Scientist: A tyrosine sits on a helix of the target, beside a phenylalanine, in the site our binder is modelled against. The target is a dTTP/UTP pyrophosphatase from Fibrobacter, possibly just one domain, and the minibinder has 67 residues.

Target: MRTFVLASASPRRSAILSQLKIPFRVEPSDFDETADGLEAEDRSQKFAEGKALDVSRKFPQEYVLGFDTLVCLDGKALGKPKDSQEAVAMLRFLNGKRHKVISGVAIAFGGKIVSSAREVTDVVFRHLTDKFIEEYVASGEPMDKAGAYAIQGQGASLVKSVHGCFYNVVGLPVAKTLDLIAQLGDDNV

Starting binder: NSKIKLLRFLAEFTSELFFRLIEEGFTEIPESSSFSPFLEDLSKKYRSGEIDFDEAAEKFKEYIKSN

Predicted complex (target, then binder):
């Protein structure tokens, strides 16, 4: 099986690829995520492409996997919180509501996008107290996660239900990723 | 490709197990619970018809409680 370059510093994405026994090494992207004006679903896929392209230009003879994950509610895209105060604000915004988790995935080679896709999963939060939200944020678990929560670990207790792909919420849309890898041919299977 | 198809099935199967746990009110799901040898074996038994999904979910809940 071909060794990929993972254009992500996310330990969750690395863990999933390792568990799938997909060979990889990590080269985090320097892609500037300040682009705006895009709808959340398009933004996540475009950011995944941008991250993959950034790393692909540095390593043009290797296949690069790029990912991006956003939490979206009421037209508002939530990335990683800057600090605990923003994390609390994000969780209060999501509290008791149905939101979308949108991940983009892209494969690049030779400084060009080979393929890309996106996955959408609906997540419903339980009704949470301010005390519970503050205690969860104090744990530190939310600080490197889109929307200030992790569906695994302590953050499972925030969630009432999930409709779609669980791993998409974790940060790697496994089925879409496997589909893109399969499109590269037999050397990747 | 049989390897990719098996991995897709395993991902979908484990995703549905986690949904069942969340809906039943489990307050913490360990990050180490994805794609384990236990879940690979459970998936195999489910695919063969040896167990149904409810049985798989009960076995998974027992596994989580003991680990």
């Amino acid at each position: 099986m071909r060794t990929f370059v993972l254009a992500s510093a996310s330990p969750r994405r690395s863990a999933i690829l390792s568990q799938l026994k997909i060979p990889f090494r990590v080269e985090p992207s320097d892609f500037d995520e300040t682009a705006d004006g895009l709808e959340a679903e398009d933004r996540s896929q475009k950011f995944a492409e941008g991250k993959a392209l950034d790393v692909s230009r540095k390593f043009p003879q290797e296949y690069v996997l790029g990912f991006d994950t956003l939490v979206c509610l009421d037209g508002k895209a939530l990335g990683k919180p800057k600090d605990s105060q923003e994390a609390v604000a994000m969780l209060r915004f999501l509290n008791g509501k149905r939101h979308k988790v949108i991940s983009g995935v892209a494969i690049a080679f030779g400084g060009k996008i080979v393929s890309s896709a996106r996955e959408v999963t609906d997540v419903v939060f339980r009704h949470l107290t301010d005390k519970f939200i503050e205690e969860y944020v104090a744990s530190g678990e939310p600080m490197d996660k889109a929307g200030a929560y992790a569906i695994q670990g302590q953050g499972a207790s925030l969630v009432k239900s999930v409709h779609g792909c669980f791993y998409n919420v974790v940060g790697l849309p496994v089925a879409k990723t496997l589909d893109l890898i399969a499109q590269l041919g037999d050397d990747n299977v | 490709n049989s390897k990719i198809k098996l991995l897709r099935f395993l991902a979908e199967f484990t995703s549905e197990l986690f949904f069942r746990l969340i809906e039943e009110g489990f307050t913490e799901i360990p990050e180490s619970s994805s794609f384990s040898p236990f879940l690979e074996d459970l998936s195999k038994k489910y695919r063969s018809g040896e167990i149904d999904f409810d049985e798989a979910a009960e076995k998974f809940k027992e596994y989580i409680k003991s680990n």

Colleague: That tyrosine is the target's Y167, and the binder's first helix lies across it. Every structure and binding verdict here comes from computation, not measurement. Each candidate edits the parent, the best binder so far.

Scientist: Suppose K3→R and A11→F are present. Does the binder become a poorer one?

Colleague: Yes, a far poorer one is predicted, with no reliable placement on the target. In the parent's first helix, K3 touches target M1, and A11 fits against target Y167 and V174. A phenyl ring may be too big for that space, though the edits aren't separated.

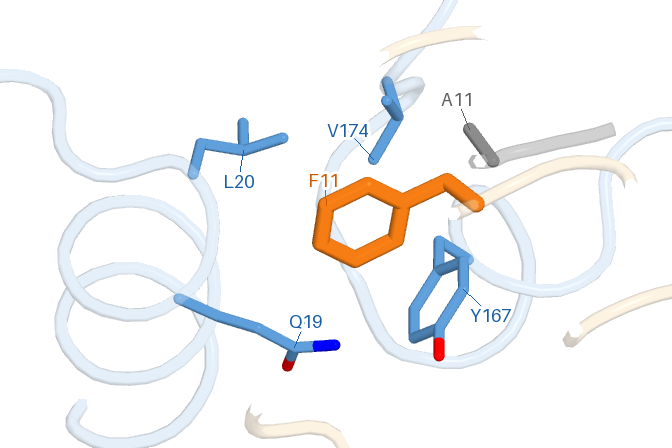
A11→F near target Q19, L20, Y167 and V174, with the old side chain gray, the new one orange and target residues blue. Each close-up shows one of several predicted models, with close polar atoms joined by dashes; the text counts only contacts that most of the models share.

Scientist: Does S36→V represent an improvement?

Colleague: No, a large predicted regression. S36, in the second helix, has no steady hold on the target, yet with valine the complex becomes uncertain. The contacts don't explain why.

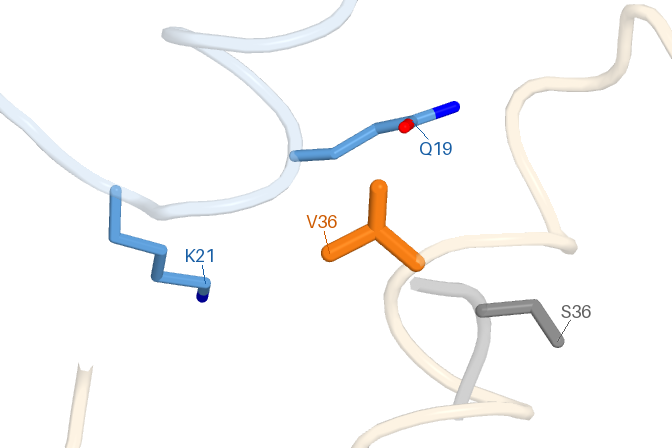
S36→V near target Q19 and K21.

Scientist: Is a candidate with F18→I, I22→E and F35→M a weaker or stronger partner?

Colleague: Much weaker, the prediction suggests, with no convincing pose. The parent's F18 rests on target F166 and Y167, I22 on target I151 and V159, and F35 on target Q19, L20, Y167 and V174. Replacing aromatic rings and putting charge against a greasy patch could each be costly.

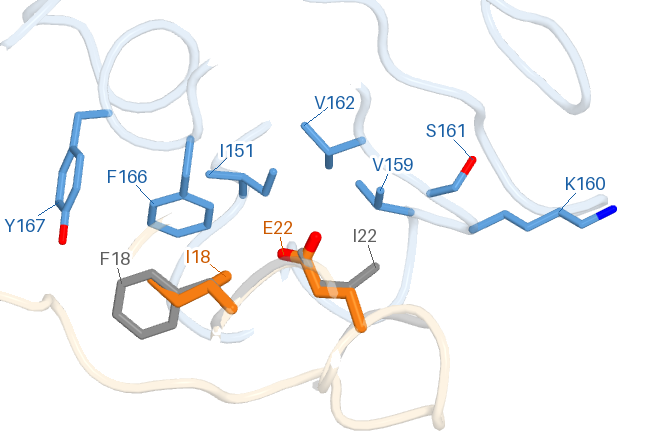
I22→E and F18→I, overlaid on the parent's pose, near target I151, V159, F166 and Y167.

Scientist: Suppose we have N1→D and F35→L. Would binding suffer?

Colleague: Yes, badly, in the prediction, and the docking is unreliable. The binder's terminal N1 touches target V189, a nonpolar neighbor for an acid, while leucine may fill F35's space less fully. Either could be responsible.

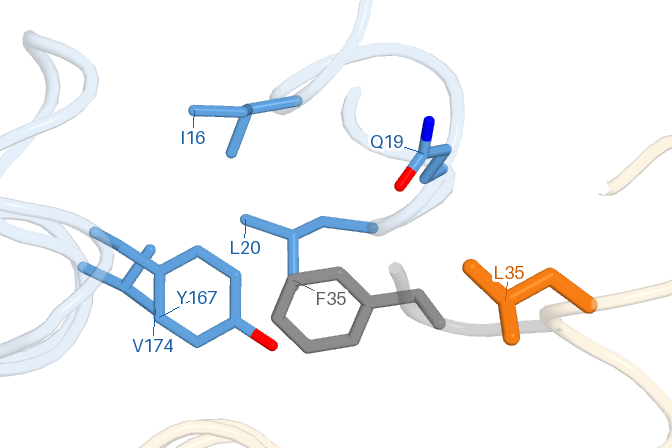
F35→L, overlaid on the parent's pose, near target Q19, L20, Y167 and V174.

Scientist: Is I29→K an improvement?

Colleague: No, predicted binding falls sharply. I29, in the loop after the first helix, hydrogen-bonds backbone to backbone with target G153 and leans on target A156. Lysine has the same backbone yet yields no dependable pose, so the branched, nonpolar side chain probably helps seat the loop.

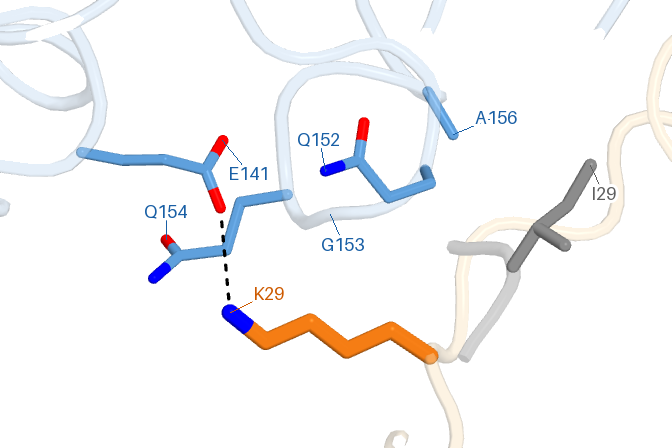
I29→K near target Q152, G153, Q154 and A156.

Scientist: With E28→L and P30→F, weaker or stronger?

Colleague: Far weaker, computationally, with no settled arrangement. In that same loop, E28 lies against target G153 and P30 just grazes target Q152. Losing proline's stiffness might change the loop's shape, but these light contacts say little.

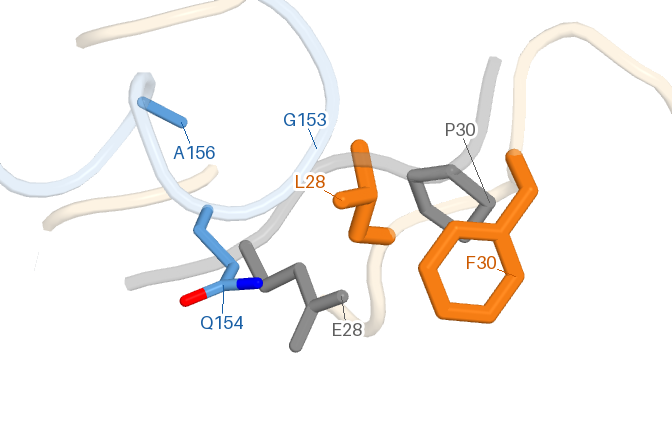
E28→L and P30→F, overlaid on the parent's pose, near target G153, Q154 and A156.

Scientist: Suppose F19→N and S36→V come together. A poorer binder?

Colleague: No, a better one is predicted, and it becomes the parent. In the first helix, F19 covered target V162, G164 and F166. N19 still touches V162 and hydrogen-bonds to the G164 backbone, while the binder's V36 meets target Q19.

Contacts shift elsewhere too. Binder I22 trades target I151 for A156, binder E23 reaches target S161, and binder I29 reaches target F166. Binder A11 loses touch with target Y167, and T14 loses its hydrogen bond to it. Since S36→V alone fared badly, I infer that the amide's pairing with exposed backbone matters, though N19 isn't seen without V36.

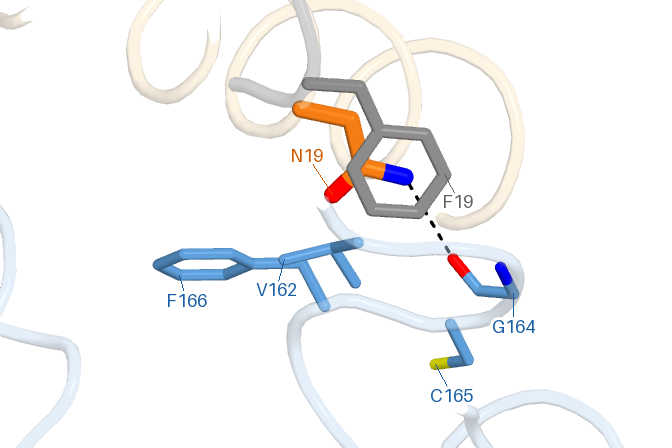
F19→N near target V162, G164, C165 and F166.

Scientist: Do T14→Y and I22→D improve on that parent?

Colleague: No, they bring a steep predicted decline and no trustworthy pose. Binder T14 lies against target Y167, where another ring might crowd it. Binder I22 sits on target A156 and V159, with its backbone bonded to target R126. Both acids tried here accompany large losses, consistent with a nonpolar preference, but neither comes alone.

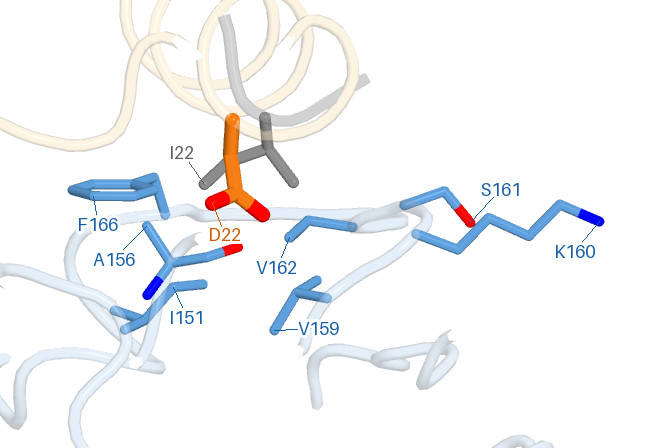
I22→D, overlaid on the parent's pose, near target I151, A156, V159 and F166.

Scientist: Is the F18→K candidate weaker or stronger?

Colleague: Stronger, it appears from the model, so K18 is carried forward. It keeps the phenylalanine's packing against target F166 and Y167 and adds a hydrogen bond to Y167. Lysine's carbon chain can lie along rings while its amine reaches a hydroxyl, which plausibly explains the gain. The isoleucine tried earlier has no such polar tip.

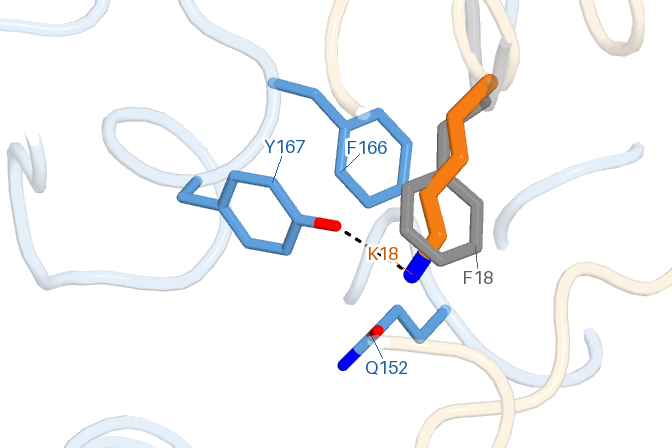
F18→K near target Q152, F166 and Y167.

Scientist: Suppose A11→R is added. Would it bind less well?

Colleague: Yes, far less well by prediction, without a credible pose. The parent's A11 rests on target V174. This edit stands alone, and together with the earlier phenylalanine it suggests there is room only for something small.

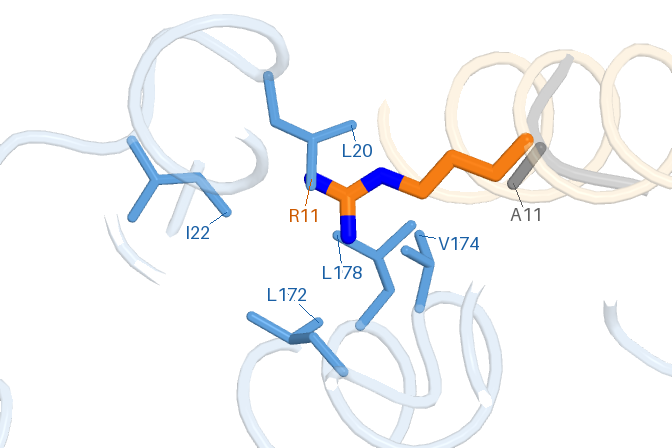
A11→R, overlaid on the parent's pose, near target L20, V174 and L178.

Scientist: Are L10→Y and T27→I an improvement?

Colleague: No, a major computed setback, leaving the binding mode unresolved. L10, in the first helix, has no consistent target contact, and loop residue T27 only skims target G153, Q154, A156 and S157. Those contacts don't account for the loss or single out an edit.

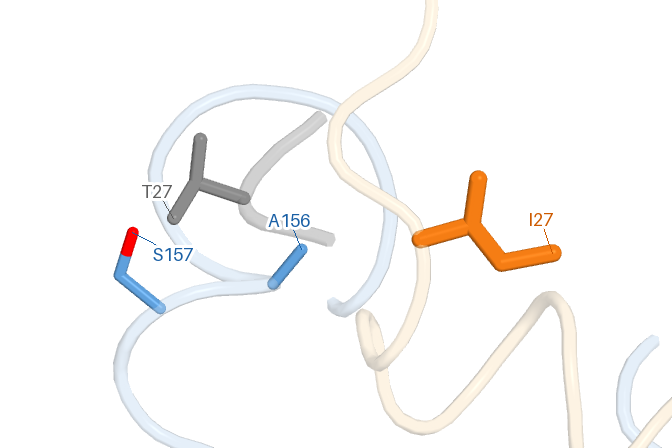
T27→I, overlaid on the parent's pose, near target A156 and S157.

Scientist: What about S15→H, F26→L and E31→A, weaker or stronger?

Colleague: Much weaker is the expectation, and no clear pose emerges. Binder S15 touches target Y167 and hydrogen-bonds to the target backbone at G164 and F166, a close fit that histidine might spoil. In the binder's loop, F26 brushes target A156, while E31 touches target Q152 and bonds through its backbone to target Q19. The blame can't be divided.

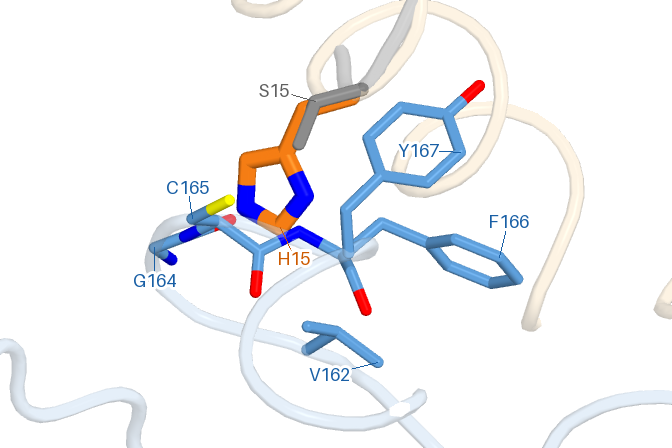
S15→H, overlaid on the parent's pose, near target G164, F166 and Y167.

Scientist: Suppose K3→R comes alone. Is the binder poorer?

Colleague: No, it is predicted to be about as good as before, and the parent stays. Lysine and arginine, both long and positive, touch target V189 alike. That points toward A11→F as the trouble in the first candidate, although the parent differed then.

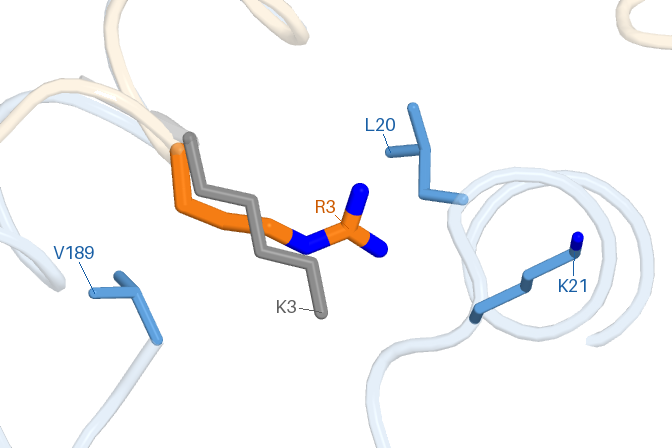
K3→R near target L20, K21 and V189.

Scientist: Does combining K3→R, L10→Y and D54→E improve binding?

Colleague: Yes, a predicted improvement, and this becomes the parent. R3 leaves target V189 to touch target M1 and hydrogen-bond to the target's K21 backbone. Where L10 had no steady partner, Y10 lays its ring on target L20 and hydrogen-bonds to target Q19. Position 54, in the third helix, has no steady target contact either way.

Elsewhere, binder N1 regains target V189, R8 bonds to the target's A175 backbone, and T14 swaps packing on target Y167 for a hydrogen bond. K18 also stops packing on that ring. Y10 is a plausible contributor, but it isn't isolated, and it fared badly alongside T27→I.

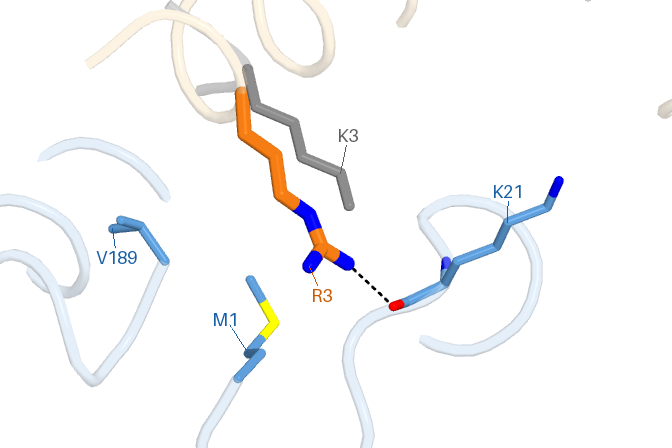
K3→R near target M1, K21 and V189.

Scientist: With R3→E and G25→L, is the partner weaker or stronger?

Colleague: Far weaker, going by the prediction, with no secure placement. Glutamate cannot donate the hydrogen bond that binder R3 presumably offers the target's K21 backbone. Binder G25 only just reaches target R126, but glycine may allow a loop turn that leucine resists. Either edit could matter.

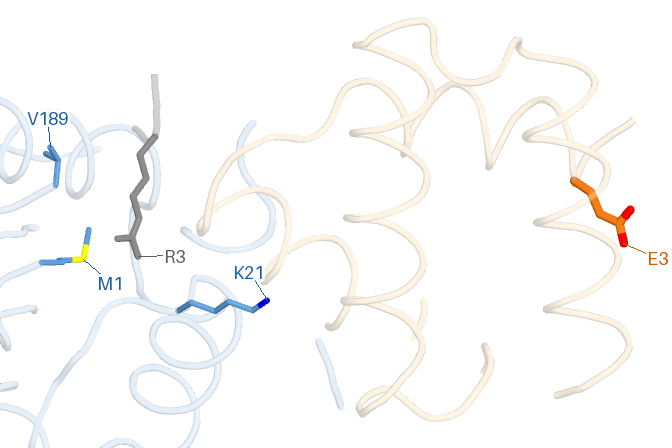
R3→E, overlaid on the parent's pose, near target M1, K21 and V189.

Scientist: Which design comes out best overall?

Colleague: The one carrying K3→R, L10→Y, F18→K, F19→N, S36→V and D54→E. Its modelled interface is confident, and it is predicted to bind far better than the start.

Final binder: NSRIKLLRFYAEFTSELKNRLIEEGFTEIPESSSFVPFLEDLSKKYRSGEIDFEEAAEKFKEYIKSN

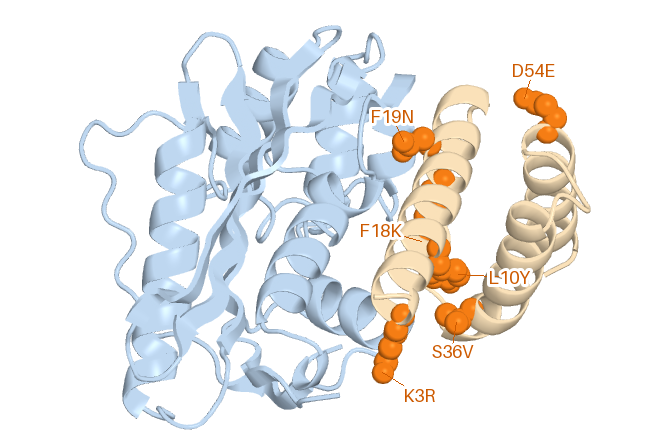
The final complex, with the target pale blue, the binder pale orange and side chains that differ from the start as orange spheres.

Scientist: So what does this target want from a binder?

Colleague: The predictions favor a helix with nonpolar anchors and well-placed polar groups. Binder I4 and L7 cover the target patch around L20, L178 and A182, and I22 covers target I151, A156 and V159. Binder R8 pairs with target D179, and E40 with target K21.

Around target Y167, they favor small residues at binder positions 11, 14 and 15, and a long chain with a hydrogen-bonding tip at 18. In the combinations seen, an amide at 19 suits the target's G164 backbone, arginine at 3 its K21 backbone, tyrosine at 10 its Q19 and L20, and valine at 36 its Q19. The binder's loop favors isoleucine at 29, against target F166.

The clearest things to avoid are arginine, and probably any bulk, at 11, and lysine at 29. Acids at 3 or 22, rings at 14 or 15, and changes to F35 or other loop residues also look risky, though that evidence comes only from combined edits.